Scientist: The target is an AraC-like DNA-binding protein from Actinomycetes. Its site comprises the N-terminal strand and neighbouring helices and loops.

Target sequence: MSTIQVHLPSPTVQQVAGALGGREPDFEALSAVLRGGDPVVEQLLRSLPGAGGVSDLYAESAAAFLATHLLTLGRNERLPGPEHAAVRAGVAIMRERLAEPLTLATIAAEVHLSVYHFVRVFREATGQTPHRYLTRLRIEQAQRLLSTSSLSIEQIARRCGFASPGALSSAFLRQTGVRPSAYRKN

Starting minibinder, 64 residues: SIKNIAVMDLSKLADLPEKEFREKVRKFFENNGIPVTDDEFDRFVEQFKEAAKRGTVPVFTVFN

This is the structural model for those sequences.
Amino acid sequence: MSTIQVHLPSPTVQQVAGALGGREPDFEALSAVLRGGDPVVEQLLRSLPGAGGVSDLYAESAAAFLATHLLTLGRNERLPGPEHAAVRAGVAIMRERLAEPLTLATIAAEVHLSVYHFVRVFREATGQTPHRYLTRLRIEQAQRLLSTSSLSIEQIARRCGFASPGALSSAFLRQTGVRPSAYRKN
Amino acid sequence: SIKNIAVMDLSKLADLPEKEFREKVRKFFENNGIPVTDDEFDRFVEQFKEAAKRGTVPVFTVFN
């Protein structure tokens, strides 16, 4: 397992929280939003090794930016309204039609947003891109079919909306850590 | 690529007895689905104890 830790000074976090206004941060809820990753956090953390020899100022600036980014995400998680309703509708479309060649353009149009706007609000609300979220739903369905049926991997790939058995196997391995055939034997 | 990101505020935990502090750290890894070996857990507990003394908020990430 490869890990990276960044430690944000609590005074920095408190100053940012105060500047943004509102309640004390709920870090458990924030972790739930961040489960599955965040491209801004990932890019920032990858930048830190590149600044090794002069990293003190870079690290301090990165910490301040990271605190601002995280607390902004946490505030937006609690924003009910039309944009949150659009995300819920988008998830419902994914669940109903996961077996189809579903495109972001189709989903965005049905919830009355541009693709760019839908991806942005979807990521803000769920912590994942729509593509990543849909893939996760498809793998969850594949796990159910592996456990409850004798369907072949090819048949499961088609029923879960994967383009091929290879696409299913690659995504399944990435998400679960095991191949579909190994999952079924257990 | 991105696997998992979790955030924990240790600033309110600095004064906990060792057993309670370790239990909080164990729950953090469990609640966020981060598998750790016993040796890794002990090392992270020591790192988190240092972080709590400094009043910091760890941002913990896992990559594959």

How do they meet?

Colleague: The binder's second strand pairs with that target strand through backbone hydrogen bonds, while its first strand lies against target Phe27, Leu34 and Val41. All structures and binding effects here are computed, not measured. Each candidate is compared with the incumbent, the best design so far.

Scientist: Binder Ala6 only grazes target Ser31. What does A6G do?

Colleague: It gives a poorer predicted binder, with no reliable pose. Glycine may make the strand too flexible.

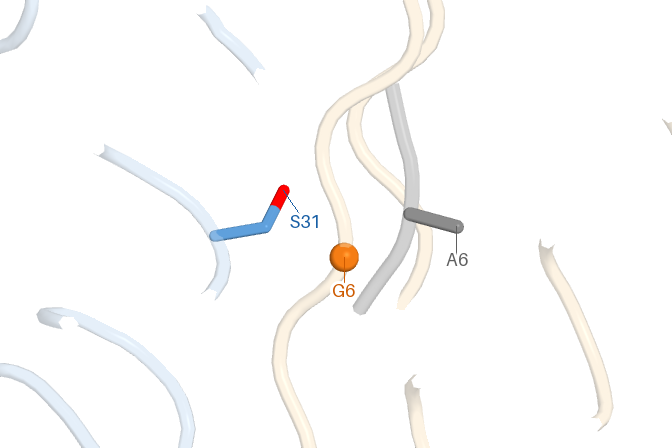
A6G beside target Ser31, with the old side chain in gray, the new in orange and target residues in blue. In every panel, a dashed line is a polar contact in that particular model; only those that persist from model to model count as bonds in the text.

Scientist: And F44L? Binder Phe44, in the third helix, brushes target Thr3 and Gln5.

Colleague: The candidate comes out behind in the prediction. Leucine grazes only Gln5, and binder Lys3 and Pro35 gain contacts with target Gly36 and Met1, respectively. The contacts don't clearly explain the decline.

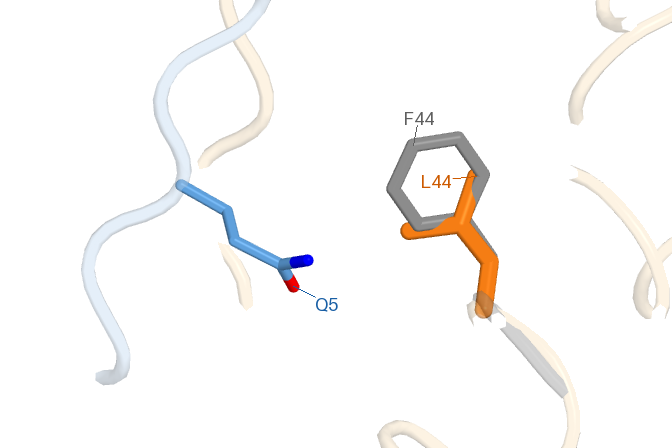
F44L near target Gln5, with the old binder overlaid on the new pose.

Scientist: Binder Thr61 hydrogen-bonds to the backbone of target Ile4 and rests against Leu45. What about T61Y?

Colleague: It is predicted to bind worse and cannot be placed with confidence. Tyrosine is probably too bulky for this space.

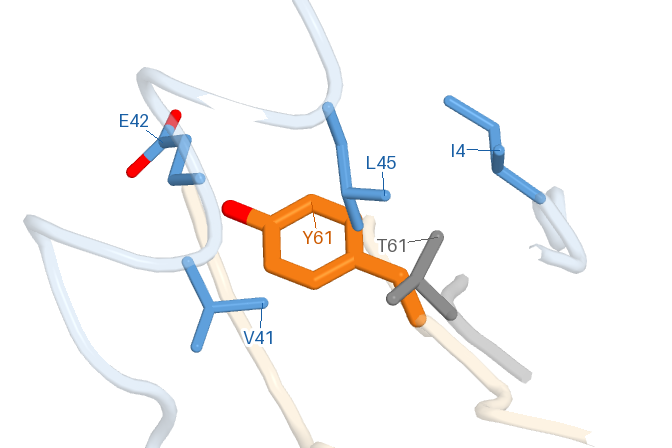
T61Y among target Ile4, Val41, Glu42 and Leu45.

Scientist: N32F replaces a binder asparagine that hydrogen-bonds to target Arg35. How does it fare?

Colleague: It is expected to be a weaker binder, and its placement is uncertain. Phenylalanine cannot supply that hydrogen bond, which may be why.

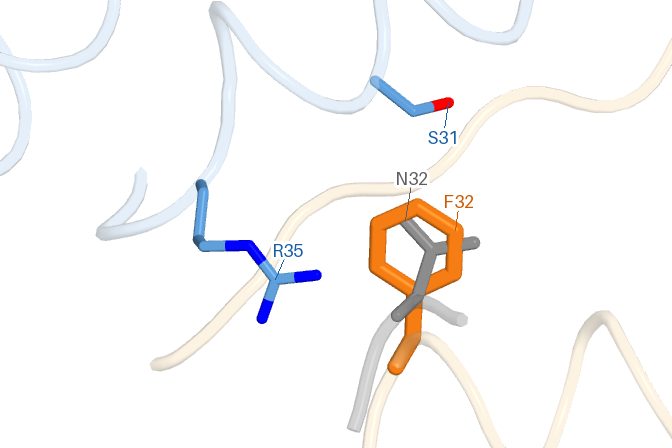
N32F beside target Ser31 and Arg35.

Scientist: Binder Ile5 nestles against target Leu34, Gly37, Asp38 and Val41. What happens with I5F?

Colleague: The modelled interface deteriorates, leaving no dependable pose. A rigid ring may not fit where the branched aliphatic side chain does.

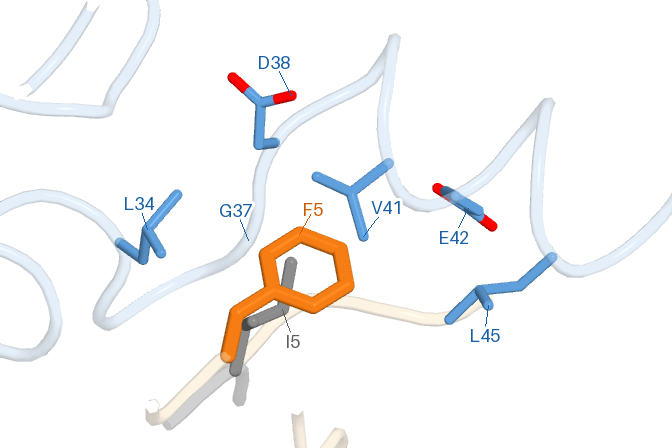
I5F overlaid on the earlier pose, among target Leu34, Gly37, Asp38 and Val41.

Scientist: And F60Q, where the binder's ring lies across target Thr3 and Gln5?

Colleague: That is a far poorer predicted binder, with no trustworthy pose. The ring likely shields the paired strands in a way glutamine cannot. The starting design is still the incumbent.

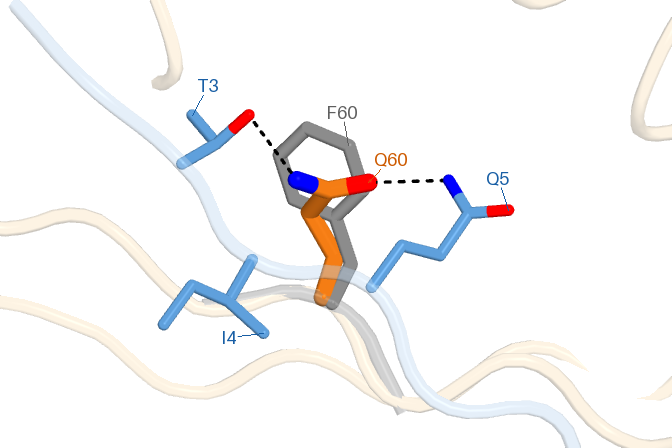
F60Q opposite target Thr3, Ile4 and Gln5.

Scientist: Binder Phe63 pairs its backbone with target Ser2 and leans on Ile4. What does F63L do?

Colleague: It comes out ahead in the prediction and becomes the incumbent. Leucine keeps the pairing and contacts target Ser2, Thr3 and Ile4, while binder Glu40 gains a hydrogen bond to the backbone of target Met1. The strand's end may settle more snugly in this design.

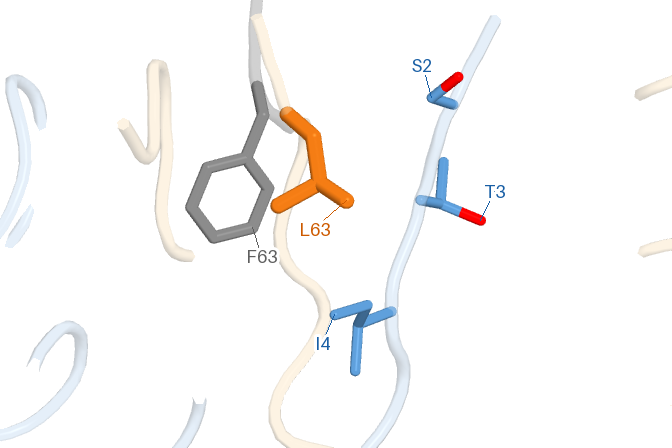
F63L beside target Ser2, Thr3 and Ile4, with the old binder overlaid on the new pose.

Scientist: What about T61V, at the binder threonine that bonds to target Ile4 and touches Leu45?

Colleague: The modelled interface improves, and the substitution is kept. Valine gives up the side-chain hydrogen bond but retains the backbone pairing and packs against both Ile4 and Leu45. Binder Val7 also reaches target Leu30, and binder Val59 reaches target Val6. This greasy spot seems to prefer a nonpolar side chain of threonine's size.

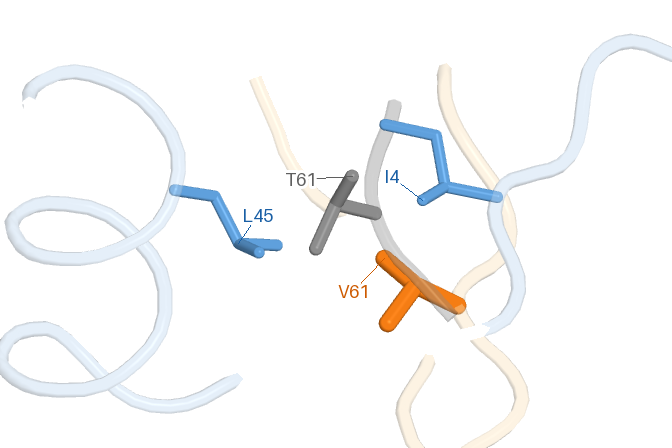
T61V against target Ile4 and Leu45.

Scientist: Binder Lys3 lightly touches target Gly36 and Gly37. How does K3R compare?

Colleague: It is predicted to bind worse and is dropped. Arginine makes the same faint contacts. Elsewhere, binder Asp9 comes close to the likewise negative target Glu24, and binder Val36 loses touch with target Met1, so the cost may be indirect.

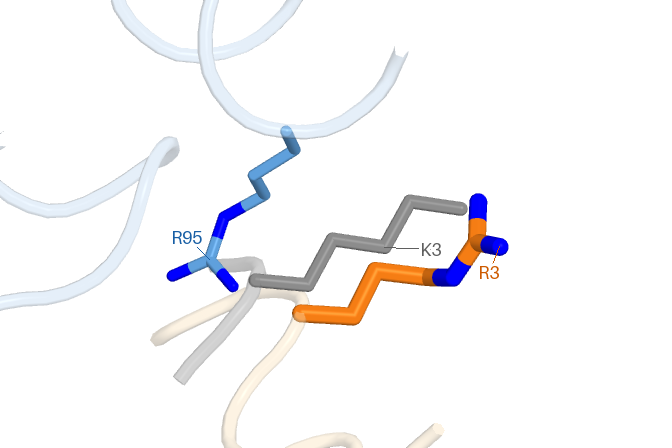
K3R shown with target Arg95.

Scientist: In the incumbent, binder Phe44 rests on target Met1. What does F44Y do?

Colleague: The candidate comes out far behind in the prediction. Tyrosine hydrogen-bonds to target Thr3 instead, and Met1 also loses its packing with binder Val36 and its bond to binder Glu40. Those wider losses may matter more than the hydroxyl itself.

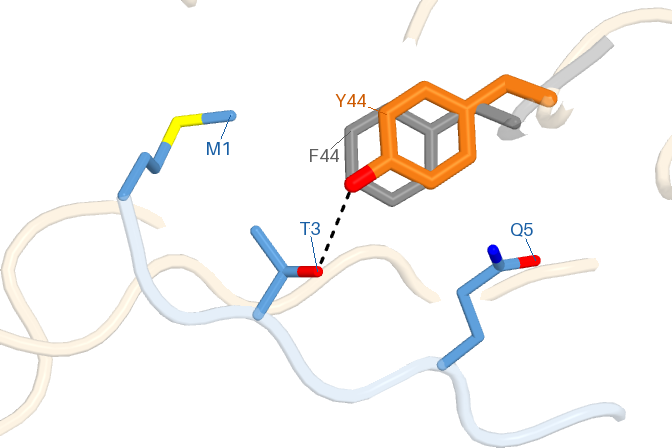
F44Y near target Met1, Thr3 and Gln5.

Scientist: Binder Pro58, in the second strand, sits against target His7. And P58L?

Colleague: It is a far better predicted binder and takes over as incumbent. Leucine contacts target Gln5 as well as His7. Binder Phe48 now meets Gln5 and binder Ala51 meets His7, although binder Val59 loses its packing with target Val6. Removing proline probably relaxes the strand, and a longer side chain can reach Gln5.

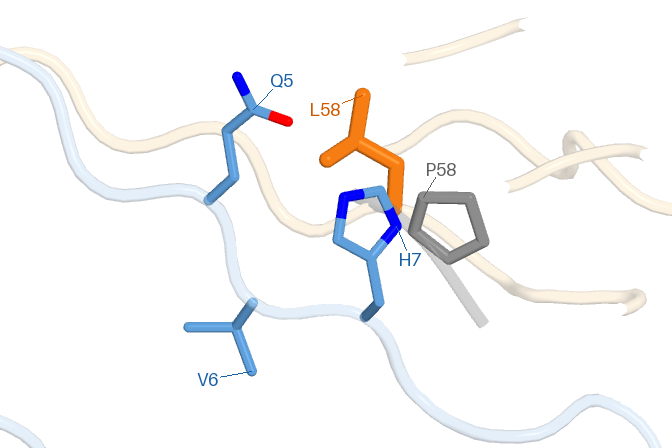
P58L opposite target Gln5, Val6 and His7.

Scientist: What about F48Y, at that binder phenylalanine touching target Gln5?

Colleague: Predicted binding is about the same, so the incumbent stays. Tyrosine hydrogen-bonds to Gln5 and packs against it and target His7. Binder Gly55 and Thr56 gain bonds to target Ser10, but binder Glu40 and Gln47 lose theirs to target Met1 and Gln5. Gains and losses plausibly cancel.

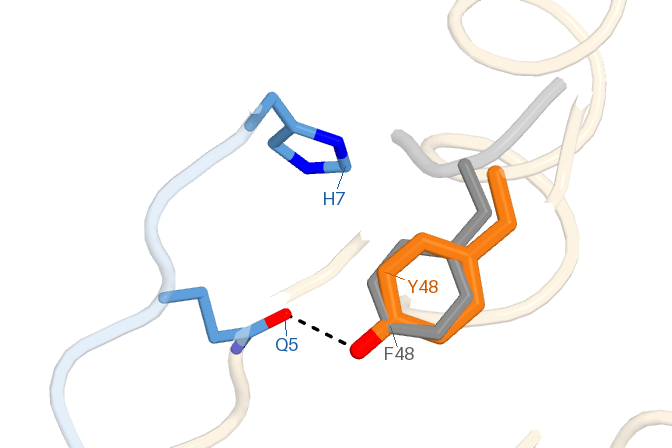
F48Y beside target Gln5 and His7.

Scientist: Binder Leu63 pairs with target Ser2 and contacts Ser2 and Ile4. What does the reversal, L63F, do?

Colleague: It comes out level in the prediction, and leucine stays. Phenylalanine keeps those contacts and adds target Thr3. Leucine's earlier advantage apparently depends on the surrounding design.

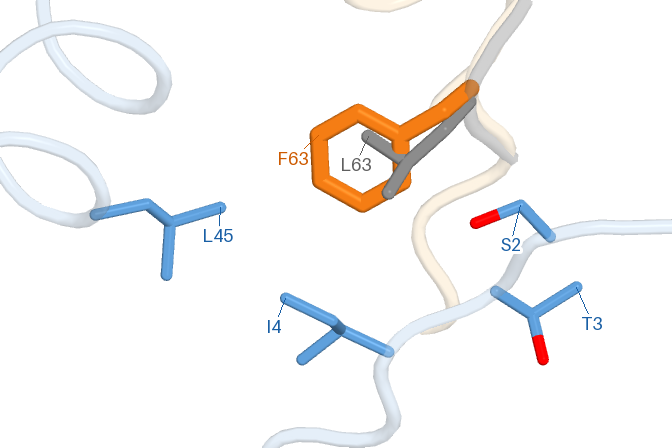
L63F among target Ser2, Thr3, Ile4 and Leu45.

Scientist: And L58N, where the binder's leucine lies against target Gln5 and His7?

Colleague: The candidate is expected to bind about as well, so the incumbent holds. Asparagine hydrogen-bonds to Gln5 and still contacts His7. This suggests that replacing proline or reaching Gln5 matters more than hydrophobicity.

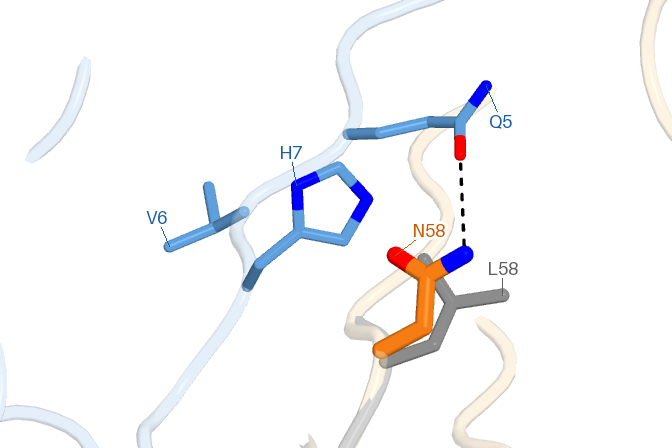
L58N opposite target Gln5, Val6 and His7.

Scientist: How does A6Q fare, at the binder alanine that skims target Ser31?

Colleague: The prediction puts it behind the incumbent. Glutamine hydrogen-bonds to Ser31 and packs against it, so the contacts don't account for the result.

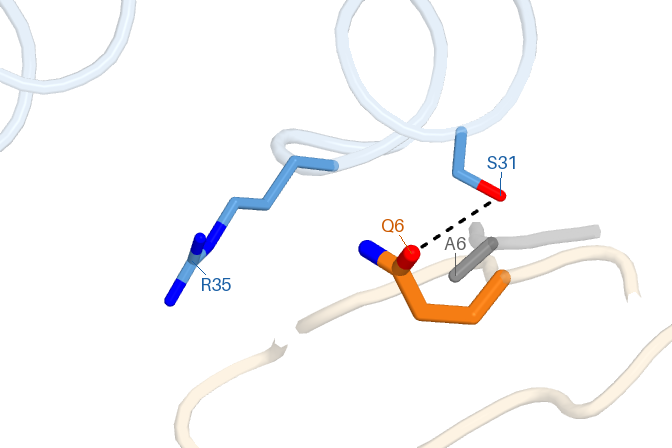
A6Q beside target Ser31 and Arg35.

Scientist: Binder Asn4 has only glancing contact with target Arg35, Gly36 and Gly37. What about N4S?

Colleague: Predicted binding is essentially unchanged, and asparagine stays. Serine just brushes target Leu34 and Gly37, so neither side chain seems to contribute much.

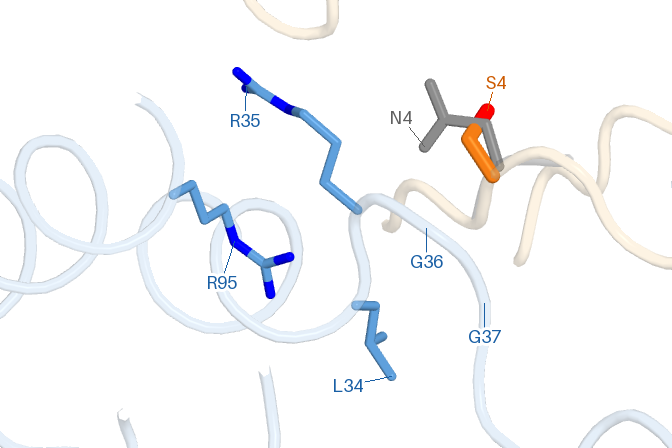
N4S near target Leu34, Arg35, Gly36, Gly37 and Arg95.

Scientist: Binder Phe44 still rests on target Met1. What does F44Y do in the present incumbent?

Colleague: This time it is roughly even in the prediction, and phenylalanine is retained. Tyrosine again hydrogen-bonds to target Thr3, but binder Glu40 keeps its bond to Met1. That may explain why the same substitution is tolerated here.

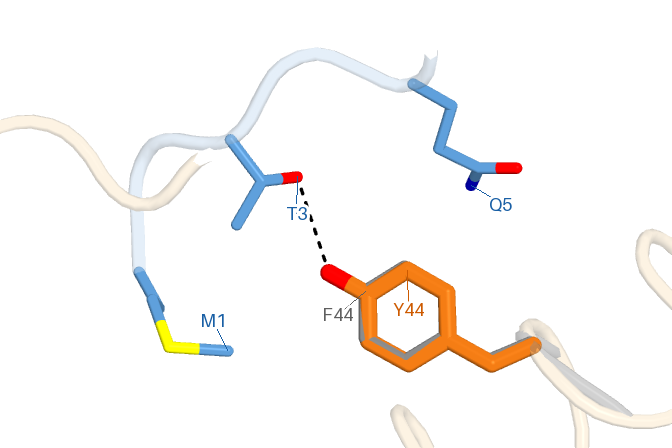
F44Y near target Met1, Thr3 and Gln5, with the old binder overlaid on the new pose.

Scientist: Which design is best overall?

Colleague: The one carrying F63L, T61V and P58L. It is predicted to bind far better than the starting design, and its interface is modelled with confidence.

Final sequence: SIKNIAVMDLSKLADLPEKEFREKVRKFFENNGIPVTDDEFDRFVEQFKEAAKRGTVLVFVVLN

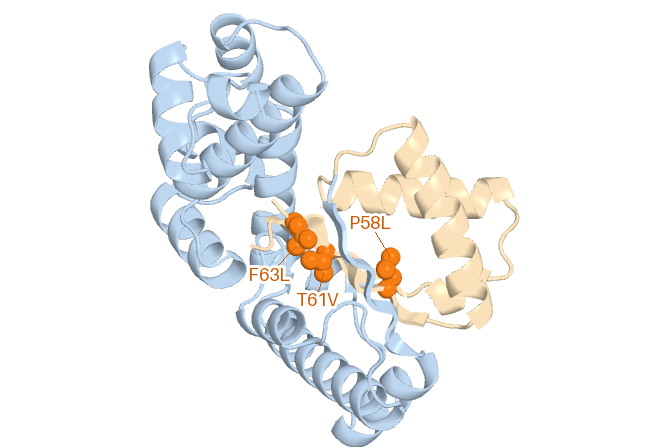
The final complex, with the target in pale blue, the binder in pale orange and the side chains changed by P58L, T61V and F63L as orange spheres.

Scientist: So what does this target want from a binder?

Colleague: The predictions favor a strand that pairs with the target's N-terminal strand, joining binder Val57, Val59, Val61 and Leu63 to target Leu8, Val6, Ile4 and Ser2, respectively. On the binder, they favor a small nonpolar side chain at 61 and phenylalanine at 60, over target Thr3 and Gln5. At 58, leucine or asparagine serves in place of proline, and at 63 leucine and phenylalanine are comparable in the final setting.

Around that strand, the modelled interface uses binder Ile5 against target Leu34 and Val41, binder Asn32 bonded to target Arg35, and the binder's third helix covering target Met1, Gln5 and His7.

The predictions disfavor the aromatic replacements tried at binder positions 5, 32 and 61, glutamine at 60, glycine or glutamine at 6, arginine at 3 and leucine at 44. Tyrosine at 44 is neutral at best. Overall, they favor snug fit along the paired strands, while a new side-chain hydrogen bond is not enough in itself to improve predicted binding.